Design review of an antibody Fv against the small subunit of NADH-dependent nitrite reductase

The binder covers a surface of the bacterial NADH-dependent nitrite reductase small subunit where several strands meet the two ends of the chain. Aromatic and aliphatic side chains form a hydrophobic patch there, bordered by an accessible strand edge and charged residues. All structures and effects on binding described here are a prediction model's estimates, presumably reasonable but not measured.

Target sequence: MAWYKITEVESIPSMGSRIVKIGEIEIAIFKTKDGSIFAINNICPHKQGKLSEGLVHENVVTCPLHNWDVDLASGEALGNDSGCTNVYESKIEDGLVYLNFITK

Starting design: VH: QVQLVQSGAEVKKPGASVKVSCKASGYTSTLNGFHWVRQAPGQGLEWMGYIEPDRDDASYHQNFKDRVTMTRDTSISTAYMELSRLRSDDTAVYYCARDLIIEGVIIPGLIWGQGTTVTVSS VL: DIVMSQSPSSLSASVGDRVTITCKSSQSVLFSLVGQNALAWYQQKPGKSPKLLIYWASTRASGVPDRFSGSGSGTDFTLTISSLQPEDFATYYCQQEYSDVTFGQGTKLEIK

Here is the predicted structure of the unmutated complex.
Amino acid sequence: MAWYKITEVESIPSMGSRIVKIGEIEIAIFKTKDGSIFAINNICPHKQGKLSEGLVHENVVTCPLHNWDVDLASGEALGNDSGCTNVYESKIEDGLVYLNFITK
Amino acid sequence: QVQLVQSGAEVKKPGASVKVSCKASGYTSTLNGFHWVRQAPGQGLEWMGYIEPDRDDASYHQNFKDRVTMTRDTSISTAYMELSRLRSDDTAVYYCARDLIIEGVIIPGLIWGQGTTVTVSS
Amino acid sequence: DIVMSQSPSSLSASVGDRVTITCKSSQSVLFSLVGQNALAWYQQKPGKSPKLLIYWASTRASGVPDRFSGSGSGTDFTLTISSLQPEDFATYYCQQEYSDVTFGQGTKLEIK
């Protein structure tokens, strides 16, 4: 598995996020209250909103454009509509966040 | 600006060992691991291995597996490559190289040190 | 190992020429989750370390002139120099980083 070291966990604001760019793709890396890390594509399932600009609460982010709730673990829109954004496997080792981009 | 600065040239006899250092500077964020690549005179680039940034674990190419040791000292952002039981055909320029992340942008291509010439002759 | 095969092994060209160099990998180097190919191109002049030109197959590294471009996906990749300059005569290497690292054997670009 190809693990890329991204950033220090401490650099990610609690109940907030940081953006990582890979070519034209933006990945939002969220930190929840318990220190858990979730990496998802920054584009809301509506294809326009940026999840990194949303409100994080529990394990959910509320997209600012249409107030969609997106589950941080699955990338799935919650409530009445369906939609999904990509999620990326992440880990924390020695205070550092790593991401994996391989589909196996 | 990211820079990789390697230790100076070495002249060794067959059977000896050489340890080359590589210090990273100019980074503003997290570090990826260090690759080691050598180039014999007039030849192409030969990947020797890679040391993980935060694990005491290295991946060595099969051709070097029994003679190379790669280590790092994270406190000074320095990587080391030691090649033992040197032969005359180990005469080469040894490069360190690494991927980097600048301000949250992943750049997977390698940034190279200046190279360390190792000459093995009796 | 993923084998990287470059073509041609050498070529002669004049200043102002358009040059293409190809690189084929023995298997796909595409990271499908992010739609990016783990493929880079390097320029190396005699006595110097390699210099990164292109990463993610088509993204120019900082400070690299617009005449350099990369294209391709999966297993087939091309480096193009649209109008050769005197400083472009060098050896060019492709490199994959999908699984470990392997380099193409190099393409030497000489002045005609």

Binder residues carry HC for heavy chain or LC for light chain, and residues without a prefix belong to the target. Numbering is sequential along each chain and follows no antibody scheme. At the outset, HC I106 in CDR-H3 lies against Y4, V20 and I22, while LC F31, LC L33 and LC V34 in CDR-L1 gather around F101. Each step modifies the reference, meaning the best design so far.

Step 1 makes HC T30→E and HC I101→D, and next to the starting reference this variant is predicted to bind far worse. HC T30 only grazed E8, and HC I101 had no stable contact. The variant cannot be placed reliably, so a penalty for the added negative charge is only a guess.

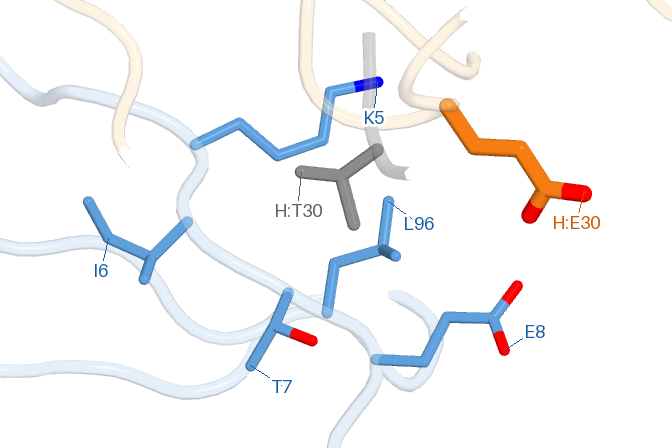
HC T30→E laid onto the earlier pose near K5, T7 and E8, with the old side chain gray, the new one orange and target residues blue. These views use one predicted model apiece and draw its polar contacts as dashes; the text counts only contacts that most of the models share.

In step 2, HC L31→K with LC V34→L is likely a large setback. The HC L31 backbone hydrogen-bonded to K5, and LC V34 sat among I22, Y88 and F101. No dependable pose emerges, though repulsion from K5 and crowding by the longer leucine are both plausible.

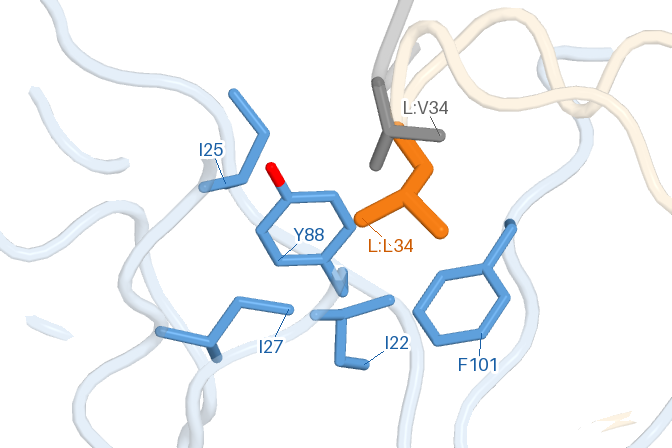
LC V34→L among I22, Y88 and F101.

After HC D54→E and LC F31→Y in step 3, modelled binding is far better than that of the reference. HC D54 hardly reached K5 and L96, whereas the longer glutamate forms a salt bridge with K5 and rests on L96. The tyrosine keeps the ring contacts with Y4, F101 and I102 and adds a hydrogen bond to Y4, which LC E97 now also bonds. Either replacement could supply the gain, and both are carried forward.

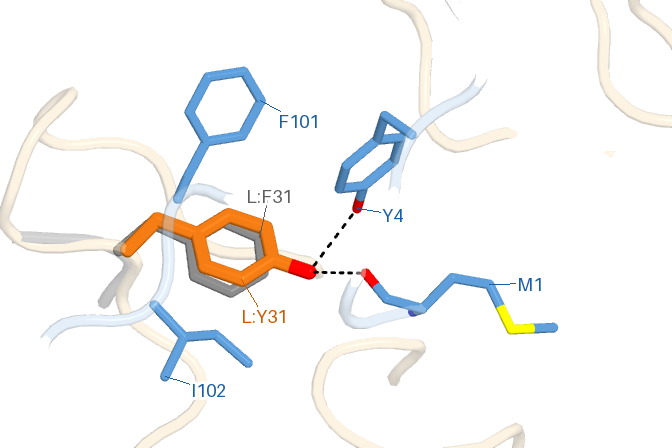
LC F31→Y beside M1, Y4, F101 and I102.

Step 4 introduces HC E54→H and LC Y31→F; relative to the reference, predicted binding deteriorates. Histidine still touches L96 but gives up the K5 salt bridge, and Y4 loses its hydrogen bonds to LC Y31 and LC E97. Packing largely survives, which suggests that the polar contacts matter.

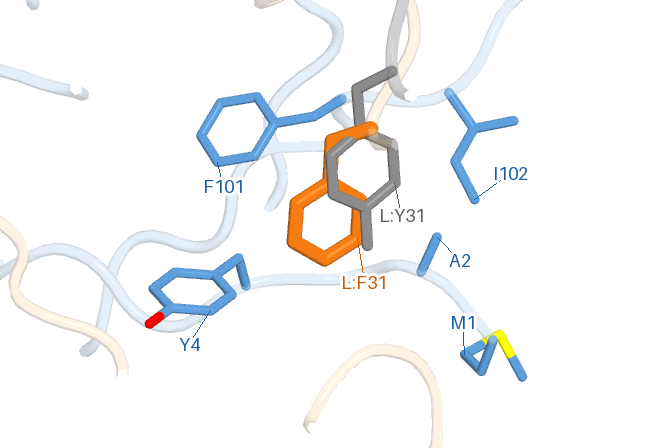
LC Y31→F near M1, Y4 and F101.

The step 5 variant, HC I106→Y with LC S32→D, is expected to be a weaker binder than the reference. HC I106 fitted against Y4, I6, V20, I22 and F101. Tyrosine keeps the backbone bond to K21 but covers only Y4 and I22, perhaps because a flat ring fits this site poorly. LC residue 32 stays marginal.

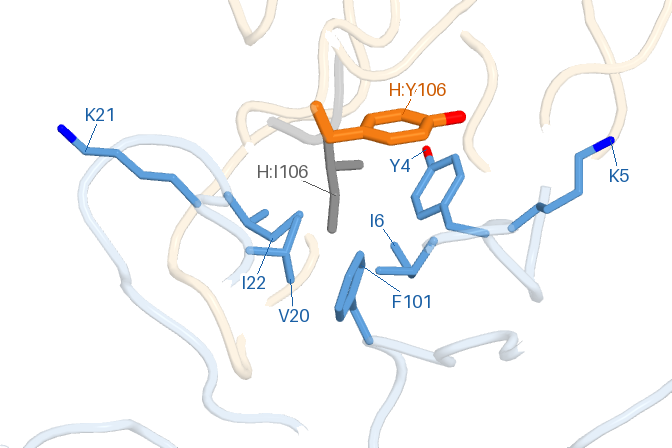
HC I106→Y among Y4, I6, V20, I22 and F101.

In step 6, HC S29→F with HC V105→T is likely an improvement, and both replacements join the reference. HC residue 29 has no lasting target contact before or after. The threonine brushes V20 and K21, much as valine brushed K21, so the contacts do not explain the gain.

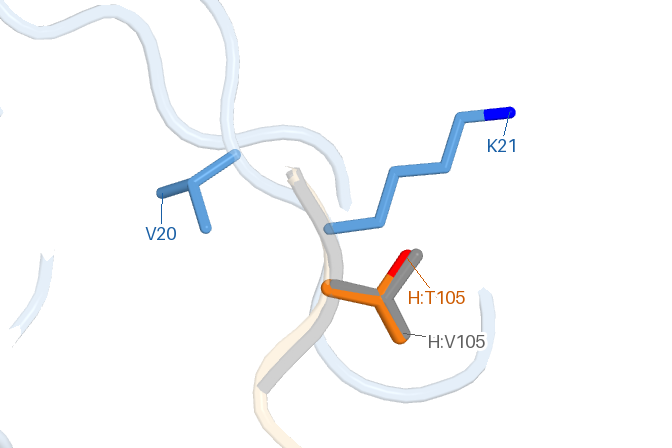
HC V105→T beside V20 and K21.

With HC E54→D and LC L33→Q in step 7, computed binding is on par with that of the reference, which is retained. Aspartate keeps the K5 salt bridge and trades contact with D94 for L96 and a hydrogen bond to Y98. Glutamine preserves the leucine's contacts with N86, Y88 and T103 and bonds to the V87 backbone, without net benefit to the pair.

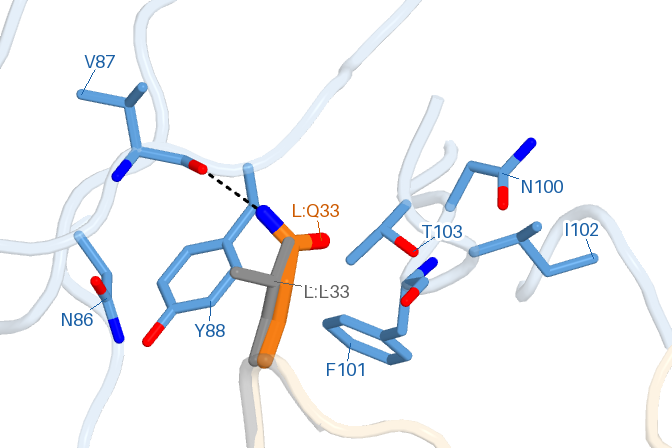
LC L33→Q near N86, V87, Y88 and T103.

Step 8 brings LC L33→Y and LC V101→I; against the reference, predicted binding declines. The tyrosine lies on N86 and T103 and leaves Y88, which the leucine covered, possibly because the ring is too bulky to sit there. LC residue 101 loses a faint contact with M1, and HC Y50 also parts from M1.

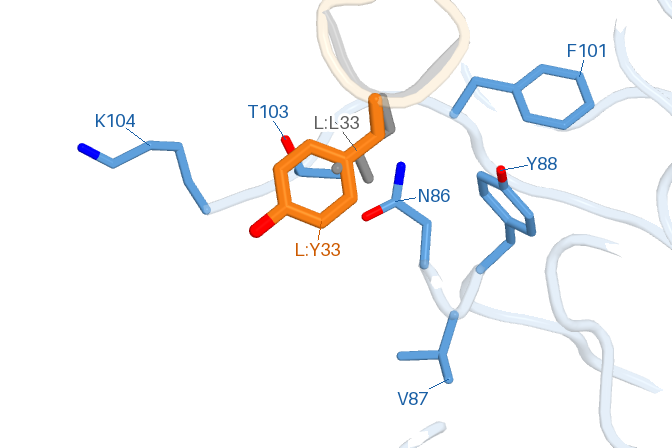
LC L33→Y near N86, Y88 and T103.

Set against the reference, the step 9 variant with HC Y50→F and LC Y31→F is modelled as a weaker binder. Each replacement removes a hydroxyl. HC residue 50 no longer rests on M1, and LC residue 31 keeps its packing but cannot bond to Y4 or the M1 backbone. The salt bridge from HC E103 to R18 also disappears.

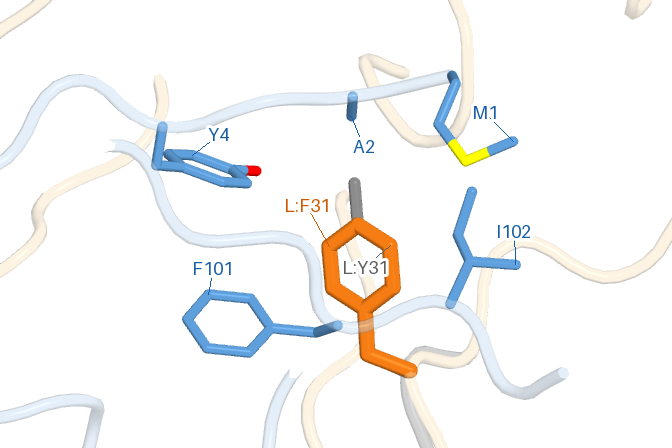
LC Y31→F with M1, Y4, F101 and I102.

Step 10 pairs LC Y31→F with LC L33→G, and next to the reference the variant is predicted to bind far worse. The hydroxyl's bonds to M1 and Y4 go again. Glycine makes backbone bonds to Y88 and F101, but these apparently cannot make up for losing both the hydroxyl and the leucine's cover of Y88 and T103.

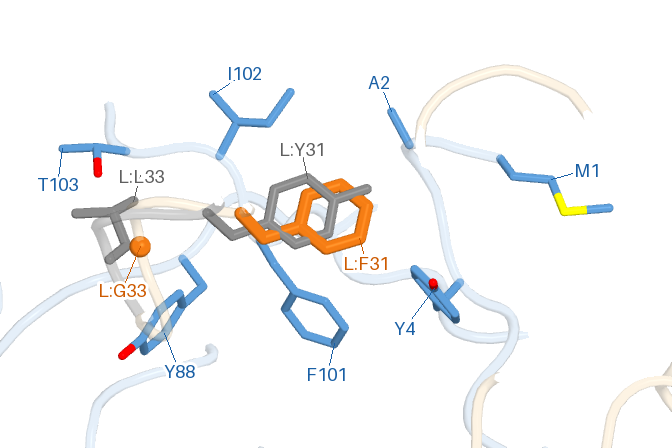
LC Y31→F and LC L33→G with Y4, Y88, F101 and T103.

In step 11, HC Y50→W with HC R55→G is likely a setback. Tryptophan maintains the contact with M1, while glycine removes the salt bridge to E93. The lost charge pair is the more evident explanation, although glycine may also loosen CDR-H2.

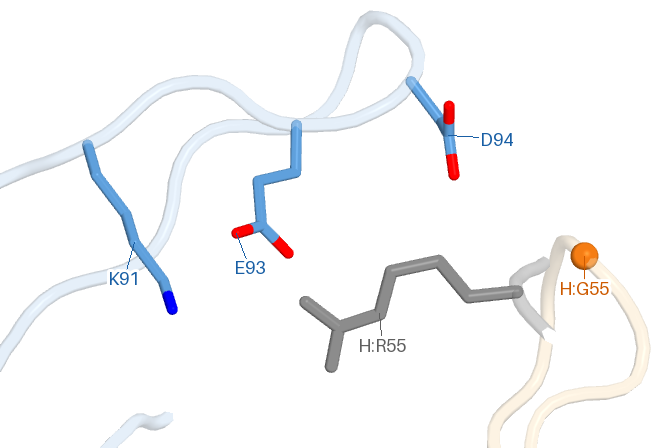
HC R55→G near K91, E93 and D94.

After HC E54→D and LC L33→G in step 12, modelled binding is far worse than that of the reference. Aspartate still pairs with K5 but sits near the like charge of D94, and glycine again swaps packing against Y88 and T103 for backbone bonds. This variant differs from that of step 7 only in having glycine for glutamine, which points to LC residue 33 needing a side chain.

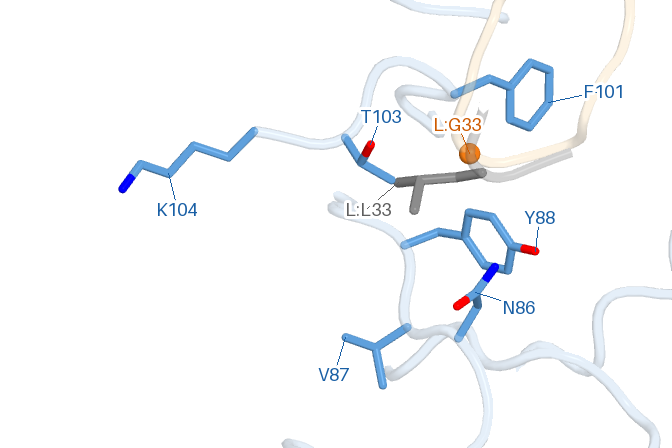
LC L33→G near N86, Y88, F101 and T103.

Step 13 makes LC Y31→F and LC E97→D; relative to the reference, predicted binding deteriorates sharply. Phenylalanine forfeits the bonds to M1 and Y4, while aspartate still bonds to Y4 but loses the glutamate's backbone pairing with M1. Releasing the target's N-terminus from both positions may explain why such conservative replacements cost so much.

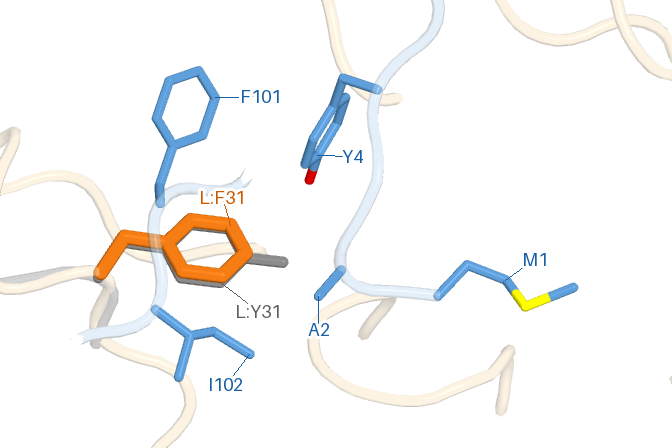
LC Y31→F beside M1, A2 and Y4.

The step 14 variant, HC I106→L with LC Y31→F, is expected to bind more weakly than the reference. Leucine reproduces the isoleucine's contacts except that with V20. Since the hydroxyl bonds of LC Y31 vanish too, the leucine's own effect is uncertain.

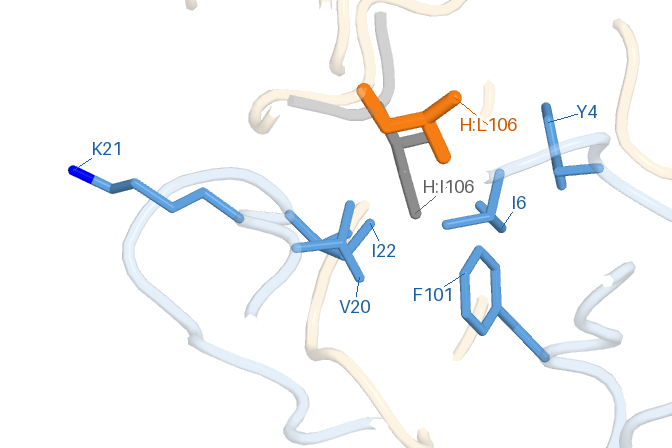
HC I106→L among Y4, I6, V20 and I22.

Step 15 combines HC T105→N and LC Y31→H, and next to the reference the variant is computed to bind far worse. Asparagine stays as peripheral to V20 and K21 as threonine was. Histidine retains only F101, losing M1, Y4 and I102, so a smaller polar ring seems a poor substitute for tyrosine.

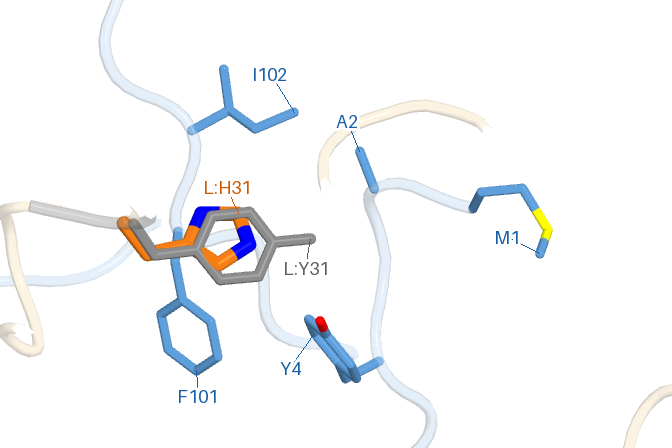
LC Y31→H with M1, Y4, F101 and I102.

In step 16, LC V34→Y with LC E97→F is likely a setback. The tyrosine keeps the valine's partners and reaches I25, I27 and N100 as well, but phenylalanine cannot make the glutamate's hydrogen bond to Y4. HC E103 also loses R18, HC I106 loses F101, and LC L33 loses its bond to N86. The added bulk may unsettle the wider interface.

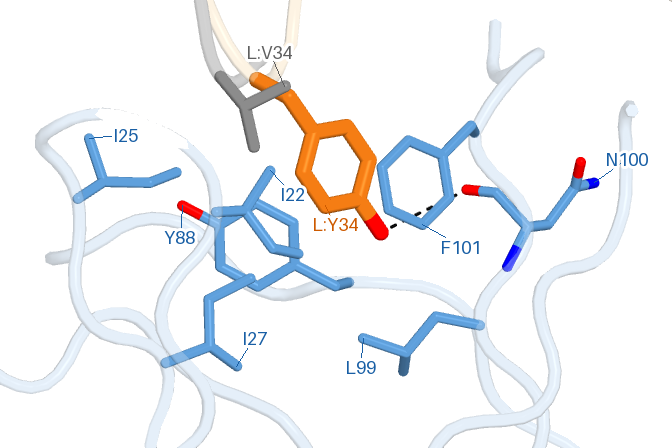
LC V34→Y among I22, I25, I27, Y88 and N100.

With HC P53→G and LC V101→I in step 17, predicted binding matches that of the reference, and neither is kept. The old residues only skimmed K5 and M1, respectively, and the new ones make no stable contact. HC Y50 leaves M1 and HC E52 loses its K5 salt bridge without evident cost. This makes LC L33→Y the likelier cause in step 8.

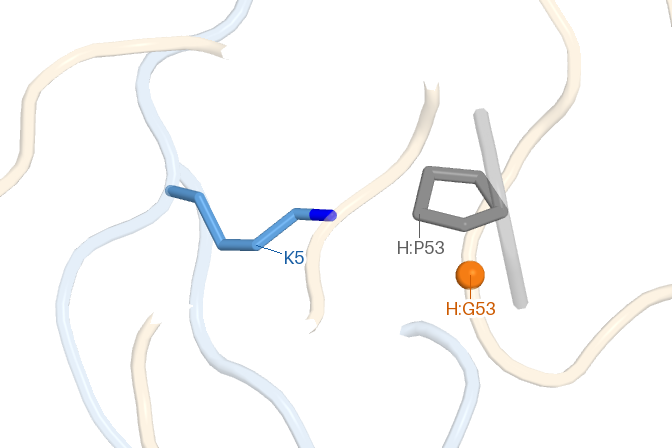
HC P53→G beside K5.

Step 18 introduces LC Y31→W and LC V101→L; relative to the reference, modelled binding falls steeply. Tryptophan still covers Y4, F101 and I102 but lacks the tyrosine's hydrogen bonds, and the links from LC E97 to Y4 and HC E103 to R18 break. LC residue 101 loses only its faint touch on M1, so the larger ring is the main suspect.

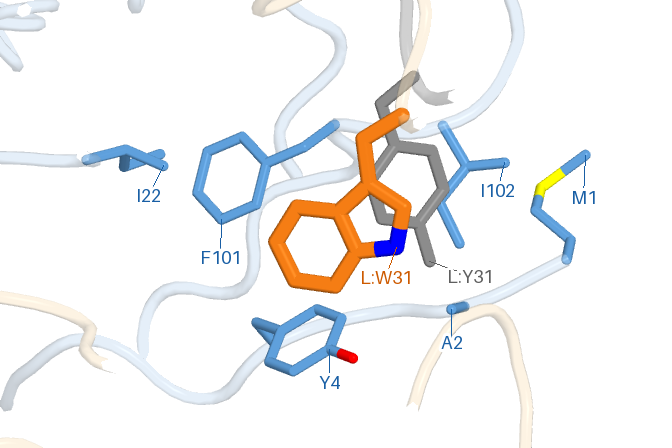
LC Y31→W with M1, Y4, F101 and I102.

The best design overall is the one from step 6, carrying HC S29→F, HC D54→E, HC V105→T and LC F31→Y. It is predicted to bind far better than the start, and its interface is modelled with confidence.

Final design: VH: QVQLVQSGAEVKKPGASVKVSCKASGYTFTLNGFHWVRQAPGQGLEWMGYIEPERDDASYHQNFKDRVTMTRDTSISTAYMELSRLRSDDTAVYYCARDLIIEGTIIPGLIWGQGTTVTVSS VL: DIVMSQSPSSLSASVGDRVTITCKSSQSVLYSLVGQNALAWYQQKPGKSPKLLIYWASTRASGVPDRFSGSGSGTDFTLTISSLQPEDFATYYCQQEYSDVTFGQGTKLEIK

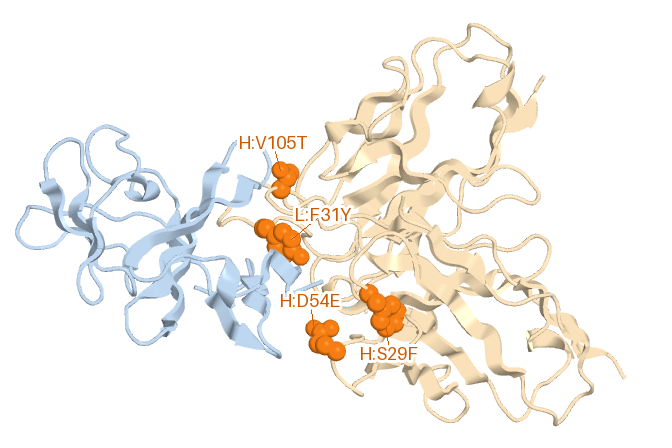
The whole final complex, with the target pale blue, the binder pale orange and side chains that differ from the start as orange spheres.

The predictions favor a binder that covers the hydrophobic patch with moderately sized aliphatic side chains. HC I106 spans Y4, I6, V20, I22 and F101, while its backbone and that of HC G104 pair with K21. LC V34 fits between I22, Y88 and F101. LC residue 33 needs a side chain that lies on Y88 and T103, for which leucine or glutamine appears to serve.

The most consistent preference is for tyrosine at LC residue 31, which combines ring packing with hydrogen bonds to Y4 and the M1 backbone, supported by LC E97. Every variant that gives it up fares worse, though always alongside a second replacement. At the rim, the predictions favor complementary charges: an acid at HC residue 54 for K5, HC R55 for E93 and, untested by replacement, HC E103 for R18. HC F29 and HC T105 help as a pair, for reasons the contacts leave open.

The modelled outcomes argue against phenylalanine, histidine or tryptophan at LC residue 31, glycine or tyrosine at LC residue 33, and removing the charges at HC residues 54 and 55. More tentatively, they discourage larger side chains at HC residue 106 and LC residue 34, and new charges at HC residues 30, 31 and 101. On this surface, preserving the fit around Y4 and F101 appears to count for more than adding contacts.